Substitutions in a nanobody designed against a RusA-like endonuclease

The target was the Holliday junction resolvase RusA-like endonuclease from an unclassified Bosea.

Target sequence, possibly a single domain of the protein: MKVVQLDLPLPVSANRIWRTTKTGRTYLNPEYKDWRKAALTSLWTQKPAGGFPYFSGAFDAQITVALKMRGDIDNRIKPLLDFLASAGIIENDKHAHGASITRSADVRAGMCRVHVYETKEAA

Starting nanobody, numbered sequentially along the chain: QVQLVETGGGLVQPGGSLRLSCTASGFTSPPGAMTWYRQAPGKQRELVAVIFVADGYTNYTDSVRGRFTISRDNTKNMVYLQMNSLKPEDTAVYYCNVNNRDSWGQGTQVTVSS

Backbone model:
């Protein structure tokens, strides 16, 4: 069974990935760009020797955030799934069978834990 | 179906240089990460270098850092590995990959021998 566990910096919330100018044009938030660089560095330092598995089919994601994280926790799911797709861990977030996010004292402020595993059917 | 074709390997003396190329095709989703691996006889395949397409961020295993450079052609699904200051321990079959798929090309042999 394919499985990945990652410790990553906490992403900006989903509603802050894009910013809108006064004239209505959208652009990518610089804070999100900076987060992506930090997340890629974290991904590399955690890599197994053979690389991370690739999830081309159905997967489940379990996300854990710090107990005292500010804001709505559900807004952190999308930027993390988007990151996993763009980093080549999952093929597409539409294949998510389930995604959960919980608070835990085991996670430091400013960090999150992401556990991705292949969804296997009961026989 | 995904196809990976590695070229550019050969026999070279220690201290020499080679440039590997990889053509990747048949993807249904855009590539996120493009990687080079190598496998020496009797050893497991090991990750050598990565480039993340969206950011251009690169990284390397410690044994090649400063000697190897990964790059890609943005207009083609091609990835390259420039290998300088080659050592006998770099002798291996080199494979490219996209998103660590369980689909591999035939690889390209690099042999560093005096």

All structures and binding effects were computed rather than measured, and they may be mistaken.

The first candidate carried Phe52Met in CDR2, and predicted binding was reduced relative to the starting design. Binder Phe52 had packed against target Leu40, Leu43 and Ala87, a nonpolar patch formed by helical residues. With methionine, the complex could not be modelled with confidence. Both side chains are hydrophobic, so the patch may have needed the broad, rigid face of a ring. The starting sequence remained the working design.

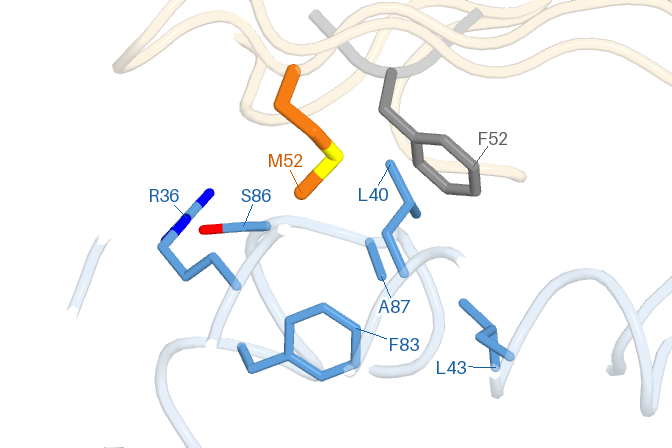
Phe52Met near target Leu40, Leu43 and Ala87, with the old side chain in gray, the new one in orange and target residues in blue. Only one of the repeated predictions is pictured each time, with dashes for its possible hydrogen bonds; some don't hold up in repeat predictions, and the text doesn't count them.

The Gly32Ala+Tyr57Asn+Arg101Asn variant was predicted to associate far less readily than the working design. In CDR1, Gly32 had only grazed target Ser86 and Gly88. Tyr57 in CDR2 had lain against target Leu40 and Thr41 and hydrogen-bonded to the latter, while Arg101 in CDR3 had both packed against and hydrogen-bonded to target Tyr54. No reliable pose emerged for the variant. Asparagine can form hydrogen bonds but lacks the reach and surface of tyrosine or arginine, a plausible cause of the loss, although no single substitution could be blamed.

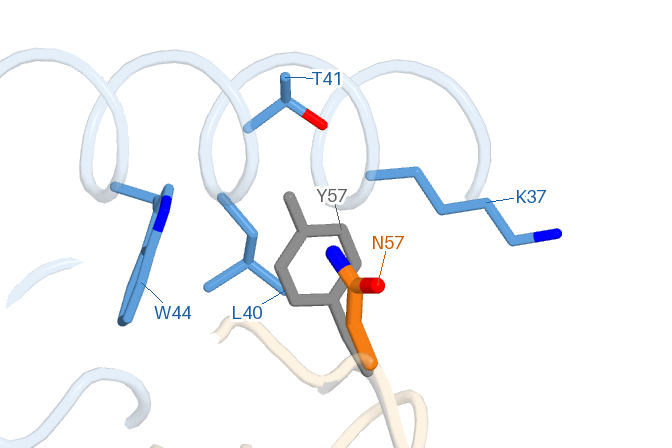
Tyr57Asn near target Lys37, Leu40, Thr41 and Trp44, with the variant overlaid on the earlier pose.

The next candidate, Pro31Phe in CDR1, was computed to bind the target far more weakly. Pro31 had made no consistent contact with the target, and the variant's placement was uncertain, so the contacts did not explain the result. Proline restricts the backbone, and replacing it may have altered the shape of the loop in this sequence.

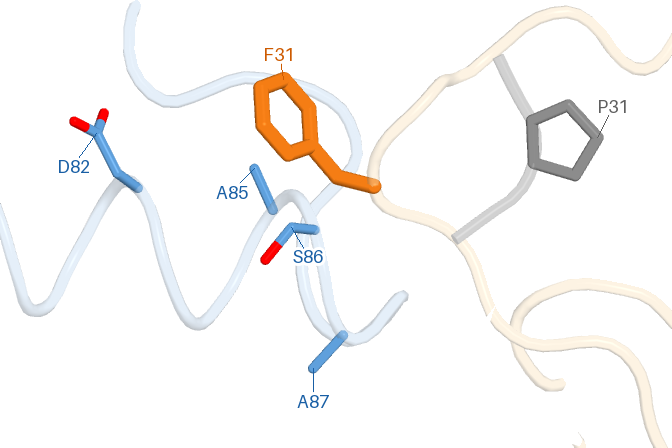
Pro31Phe near target Asp82, Ala85, Ser86 and Ala87, with the variant overlaid on the earlier pose.

The effect of Ser29Asn+Asn59Glu+Asn99Arg was a large reduction in predicted binding. Ser29 in CDR1 had hydrogen-bonded to target Glu91, Asn59 in CDR2 had packed against and hydrogen-bonded to target Trp44, and Asn99 in CDR3 had rested on target Tyr54 and Gly88. The variant had no dependable binding geometry. Longer, charged side chains at positions 59 and 99 may have been hard to accommodate against these uncharged partners, but their effects were not separated from that of Ser29Asn.

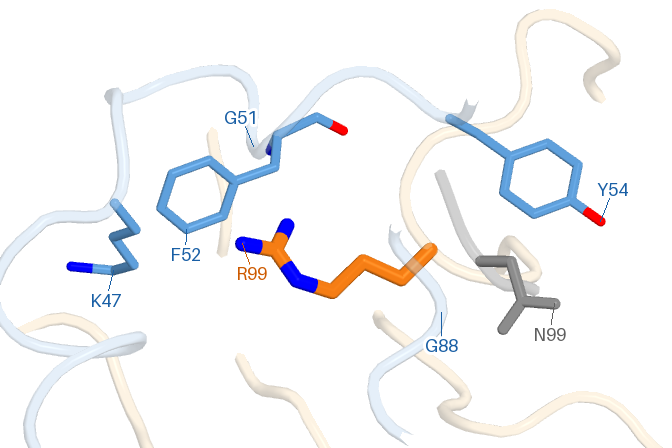
Asn99Arg near target Lys47, Phe52, Tyr54 and Gly88, with the variant overlaid on the earlier pose.

Gly32Arg+Ala33Val+Asp102Gly was classed as strongly affinity-enhancing in the predictions and became the working design. Where glycine had hardly reached the target, Arg32 packed against target Ala85 and Ser86 and hydrogen-bonded to the backbone of Ala85 and Glu91. Arginine suits such a site, at the end of a helix and the loop beyond it, because its long chain can lie along the surface while its tip donates hydrogen bonds to carbonyl groups. Val33, like the alanine before it, only brushed target Ala87 and Gly88, and CDR3 position 102 had no stable contact in either form.

Other binder residues also adjusted. Tyr57 gained a hydrogen bond to the backbone of target Thr41, Asn100 exchanged its bond to the backbone of target Phe52 for one to that of Gly88, and Asn99 lost its packing on Tyr54 and Gly88. Arg32 showed the clearest new contacts, but the improvement could be credited only to the three substitutions together.

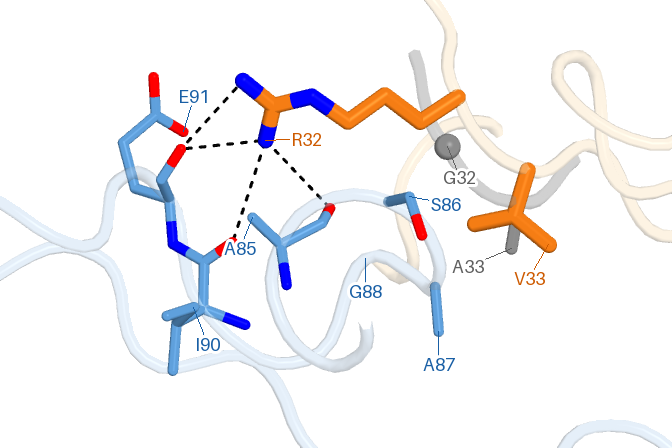
Gly32Arg and Ala33Val near target Ala85, Ser86, Ala87, Gly88 and Glu91.

With Asp55Val applied in CDR2, binding was predicted to be reduced. Asp55 had formed a salt bridge with target Arg36 and packed against Leu40. Valine cannot pair with a positive charge, and it made only glancing contact with Leu40. A more hydrophobic side chain thus appeared to offer nothing in exchange for the lost salt bridge.

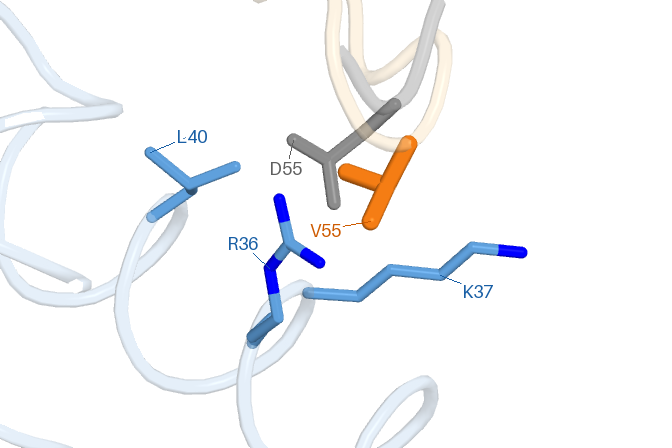
Asp55Val near target Arg36, Lys37 and Leu40.

The Arg32Phe variant was expected to associate far less readily than the working design, and its position on the target was unresolved. Phenylalanine could not donate the hydrogen bonds that Arg32 had made to the backbone of target Ala85 and Glu91. The starting design had adopted a pose with only glycine here, however, so a poor fit of the rigid ring probably contributed as well.

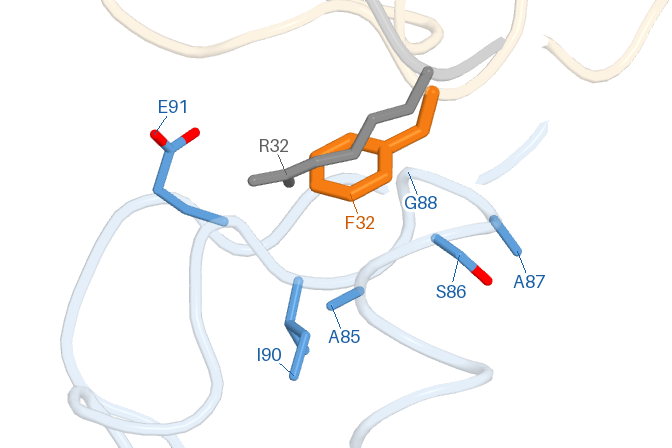
Arg32Phe near target Ala85, Ser86, Gly88 and Glu91, with the variant overlaid on the earlier pose.

Overall, the Ser29Gly+Arg32Ser+Gly102Asp variant bound more weakly in the model. Gly29 lacked the hydroxyl group that had bonded to target Glu91. Ser32 still packed on target Ser86 but lost arginine's backbone hydrogen bonds and its contact with Ala85, and the restored Asp102 stayed clear of the target. The result was consistent with a useful role for the polar contacts of CDR1, without showing which substitution mattered most.

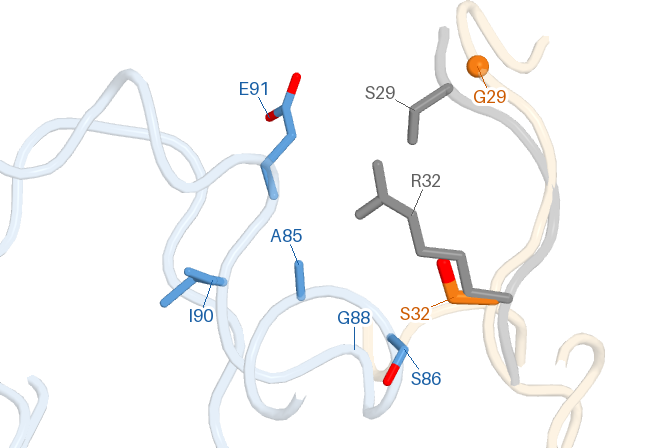
Arg32Ser and Ser29Gly near target Ala85, Ser86, Gly88 and Glu91.

Tyr57Arg sharply lowered predicted binding and left no trustworthy model of the complex. Tyr57 had covered target Leu40 and Thr41 while hydrogen-bonding to both the side chain and backbone of Thr41. Arginine offered hydrogen-bond donors but no aromatic ring, and it brought positive charge toward a helix already bearing Arg36 and Lys37. As a single substitution, it showed that position 57 was sensitive in its own right.

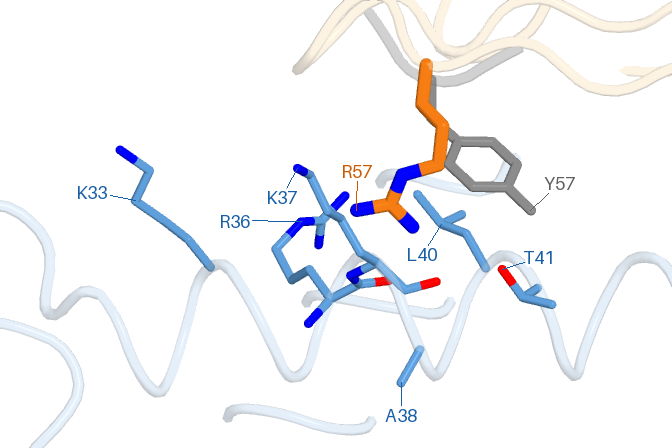
Tyr57Arg near target Arg36, Lys37, Leu40 and Thr41, with the variant overlaid on the earlier pose.

Arg32Trp was predicted to be strongly affinity-reducing. Arginine's contacts with target Ala85, Ser86 and Glu91 gave way to an ill-defined complex, as they had with phenylalanine. Tryptophan does have a hydrogen-bond donor, but holds it in a bulky, rigid ring system. The two results suggested that this site accepted a long, flexible side chain much more easily than an aromatic one.

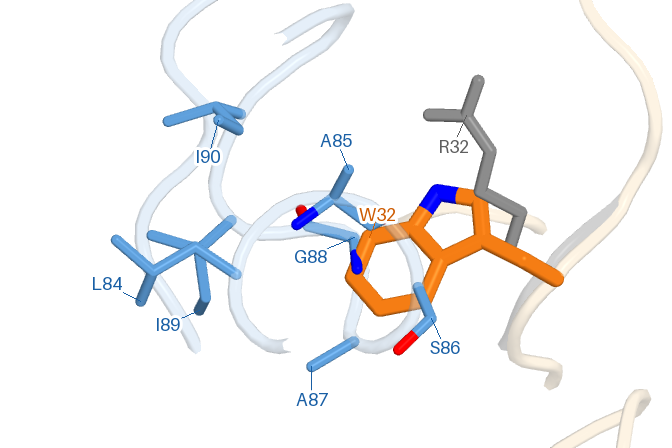
Arg32Trp near target Ala85, Ser86, Ala87 and Gly88, with the variant overlaid on the earlier pose.

With Pro31Phe applied again, now to the design containing Arg32, Val33 and Gly102, predicted binding was enhanced, and the substitution was kept. Neither proline nor phenylalanine contacted the target consistently, and Arg32 lost its hydrogen bond to the backbone of target Ala85, so the contacts did not account for the gain. An indirect effect on CDR1 conformation was possible. The reversal from the earlier test showed that the same substitution could act in opposite directions depending on the rest of the sequence.

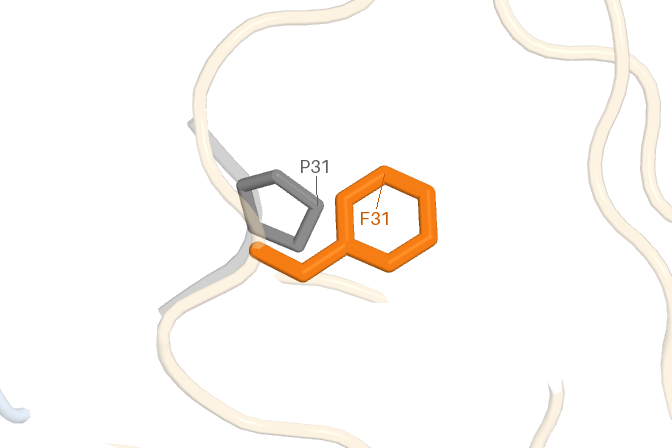
Pro31Phe, with no target residue close enough to be drawn.

The Gly56Asp variant was computed to associate more readily and replaced the working design. Position 56 in CDR2 had no persistent target contact before or after. Its neighbour Asp55, however, gained packing against target Arg36, and the hydrogen bond from Ser29 to target Glu91, which had lapsed, was present again. Aspartate may have steadied the CDR2 turn or added favorable negative charge on the side facing the target's basic helix, but both explanations were indirect.

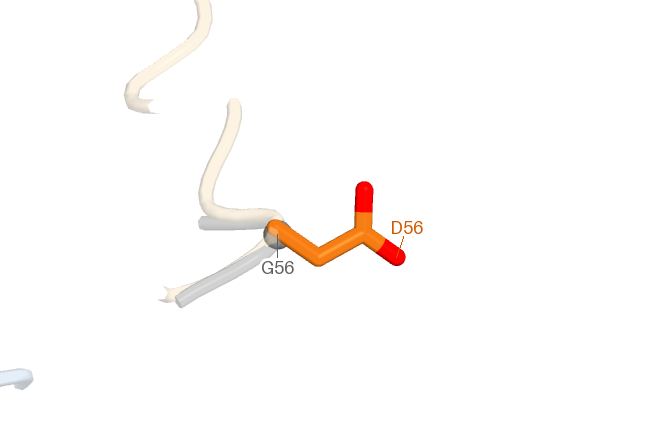
Gly56Asp, with no target residue close enough to be drawn.

Taken as a whole, the Arg32Leu+Thr35Trp+Asn100Tyr variant was predicted to bind far more weakly. Leu32 preserved the packing on target Ser86, by then the only steady contact of Arg32. Trp35 reached target Trp44 and Phe52 from a CDR1 position that had been out of contact. Tyr100 packed on target Tyr54 but gave up Asn100's hydrogen bonds to the backbone of Ala87 and Gly88, and Ser29 lost its bond to Glu91. The added aromatic packing apparently did not compensate for the polar losses, though the individual effects remained unknown.

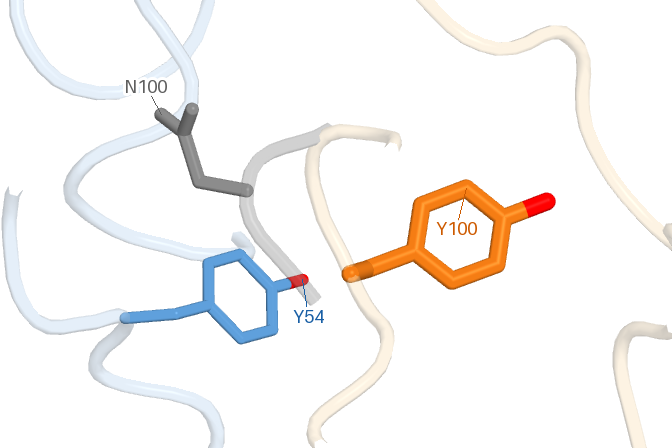
Asn100Tyr beside target Tyr54, with the earlier binder overlaid on the new pose.

Asn99Trp left predicted binding essentially as it was and was not carried forward. Asn99 had only skimmed target Tyr54 and Gly88, whereas tryptophan packed against target Trp44, Lys47, Gly51, Phe52 and Gly88 and hydrogen-bonded to the backbone of Ala87. Framework Tyr37 also gained a bond to the backbone of target Gly50, and Asn100 formed a main-chain bond with target Phe52. Against this, the binder lost the Ser29 bond to Glu91, the packing of framework Leu47 on Trp44, and that of Asp55 on Arg36. There was room for a large ring, but its gains seemed to be offset elsewhere.

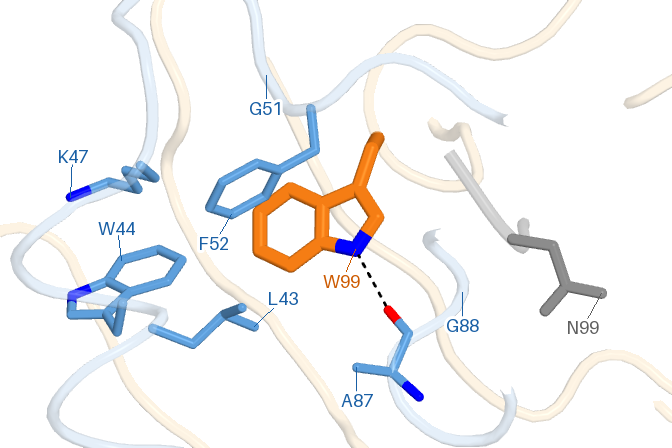
Asn99Trp among target Trp44, Lys47, Gly51, Phe52, Ala87 and Gly88, with the earlier binder overlaid on the new pose.

The computed effect of Asp55Phe+Tyr57Gly+Asn59Thr was strongly affinity-reducing, and no credible pose was obtained. This candidate removed the charge that paired with target Arg36, deleted the ring and hydroxyl that engaged Leu40 and Thr41, and changed the residue lying on Trp44. The loss agreed with the single substitutions at positions 55 and 57, and said little about Thr59 itself.

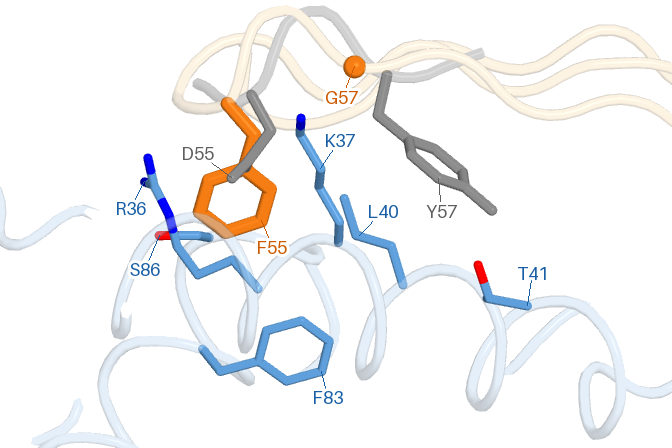
Asp55Phe and Tyr57Gly near target Arg36, Lys37, Leu40 and Thr41.

With Arg32Leu+Tyr57Lys+Asn100Ser applied, predicted binding was greatly reduced and the binder could not be placed reliably. The replaced residues had contacted target Ser86, the Leu40 and Thr41 pair, and the backbone of Ala87 and Gly88, respectively. Lysine at position 57 resembled the earlier arginine in trading a ring for a positive charge, and serine may have been too short to reproduce the bonds of Asn100. These contributions could not be disentangled.

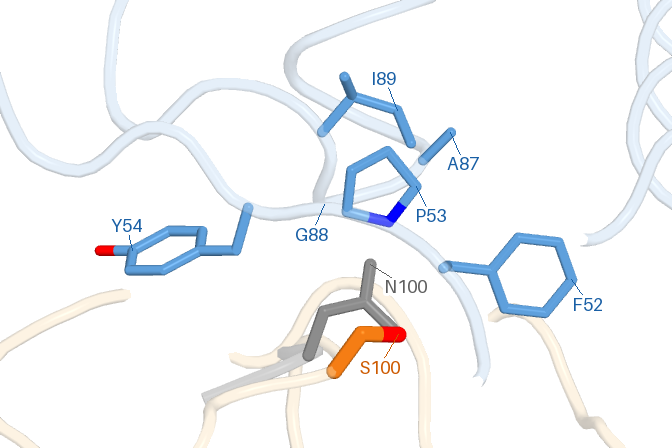
Asn100Ser near target Phe52, Tyr54, Ala87 and Gly88, with the variant overlaid on the earlier pose.

The best design overall carried Pro31Phe+Gly32Arg+Ala33Val+Gly56Asp+Asp102Gly. It was predicted to bind far better than the starting nanobody, and its interface was modelled with confidence.

Final sequence: QVQLVETGGGLVQPGGSLRLSCTASGFTSPFRVMTWYRQAPGKQRELVAVIFVADDYTNYTDSVRGRFTISRDNTKNMVYLQMNSLKPEDTAVYYCNVNNRGSWGQGTQVTVSS

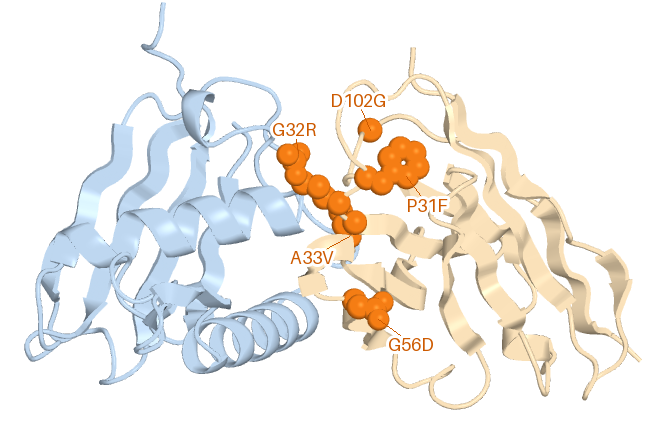
The final complex, with the target in pale blue, the binder in pale orange and side chains that differ from the start as orange spheres.

Along the target helix running from Arg36 to Trp44, the predictions favored an acidic residue at binder position 55 to pair with Arg36, phenylalanine at 52 against Leu40, Leu43 and nearby Ala87, and tyrosine at 57 to combine packing with hydrogen bonds to Thr41. Binder Leu47, Val50 and Asn59 covered target Trp44. Around target Ser86 to Glu91, the favored design had arginine at 32 on Ser86, valine at 33 on Ala87, serine at 29 bonded to Glu91, and asparagine at 100 bonded to the backbone of Ala87 and Gly88. Binder Arg101 engaged target Tyr54 and formed a salt bridge with Glu91. Away from direct contact, Phe31 and Asp56 were favored, the former only after Arg32, Val33 and Gly102 were in place.

The predictions disfavored aromatic rings at position 32, methionine at 52, loss of the acid at 55 and every tested replacement of Tyr57, notably the positively charged ones. They also gave no net reward for added aromatic packing when it came at the cost of established contacts.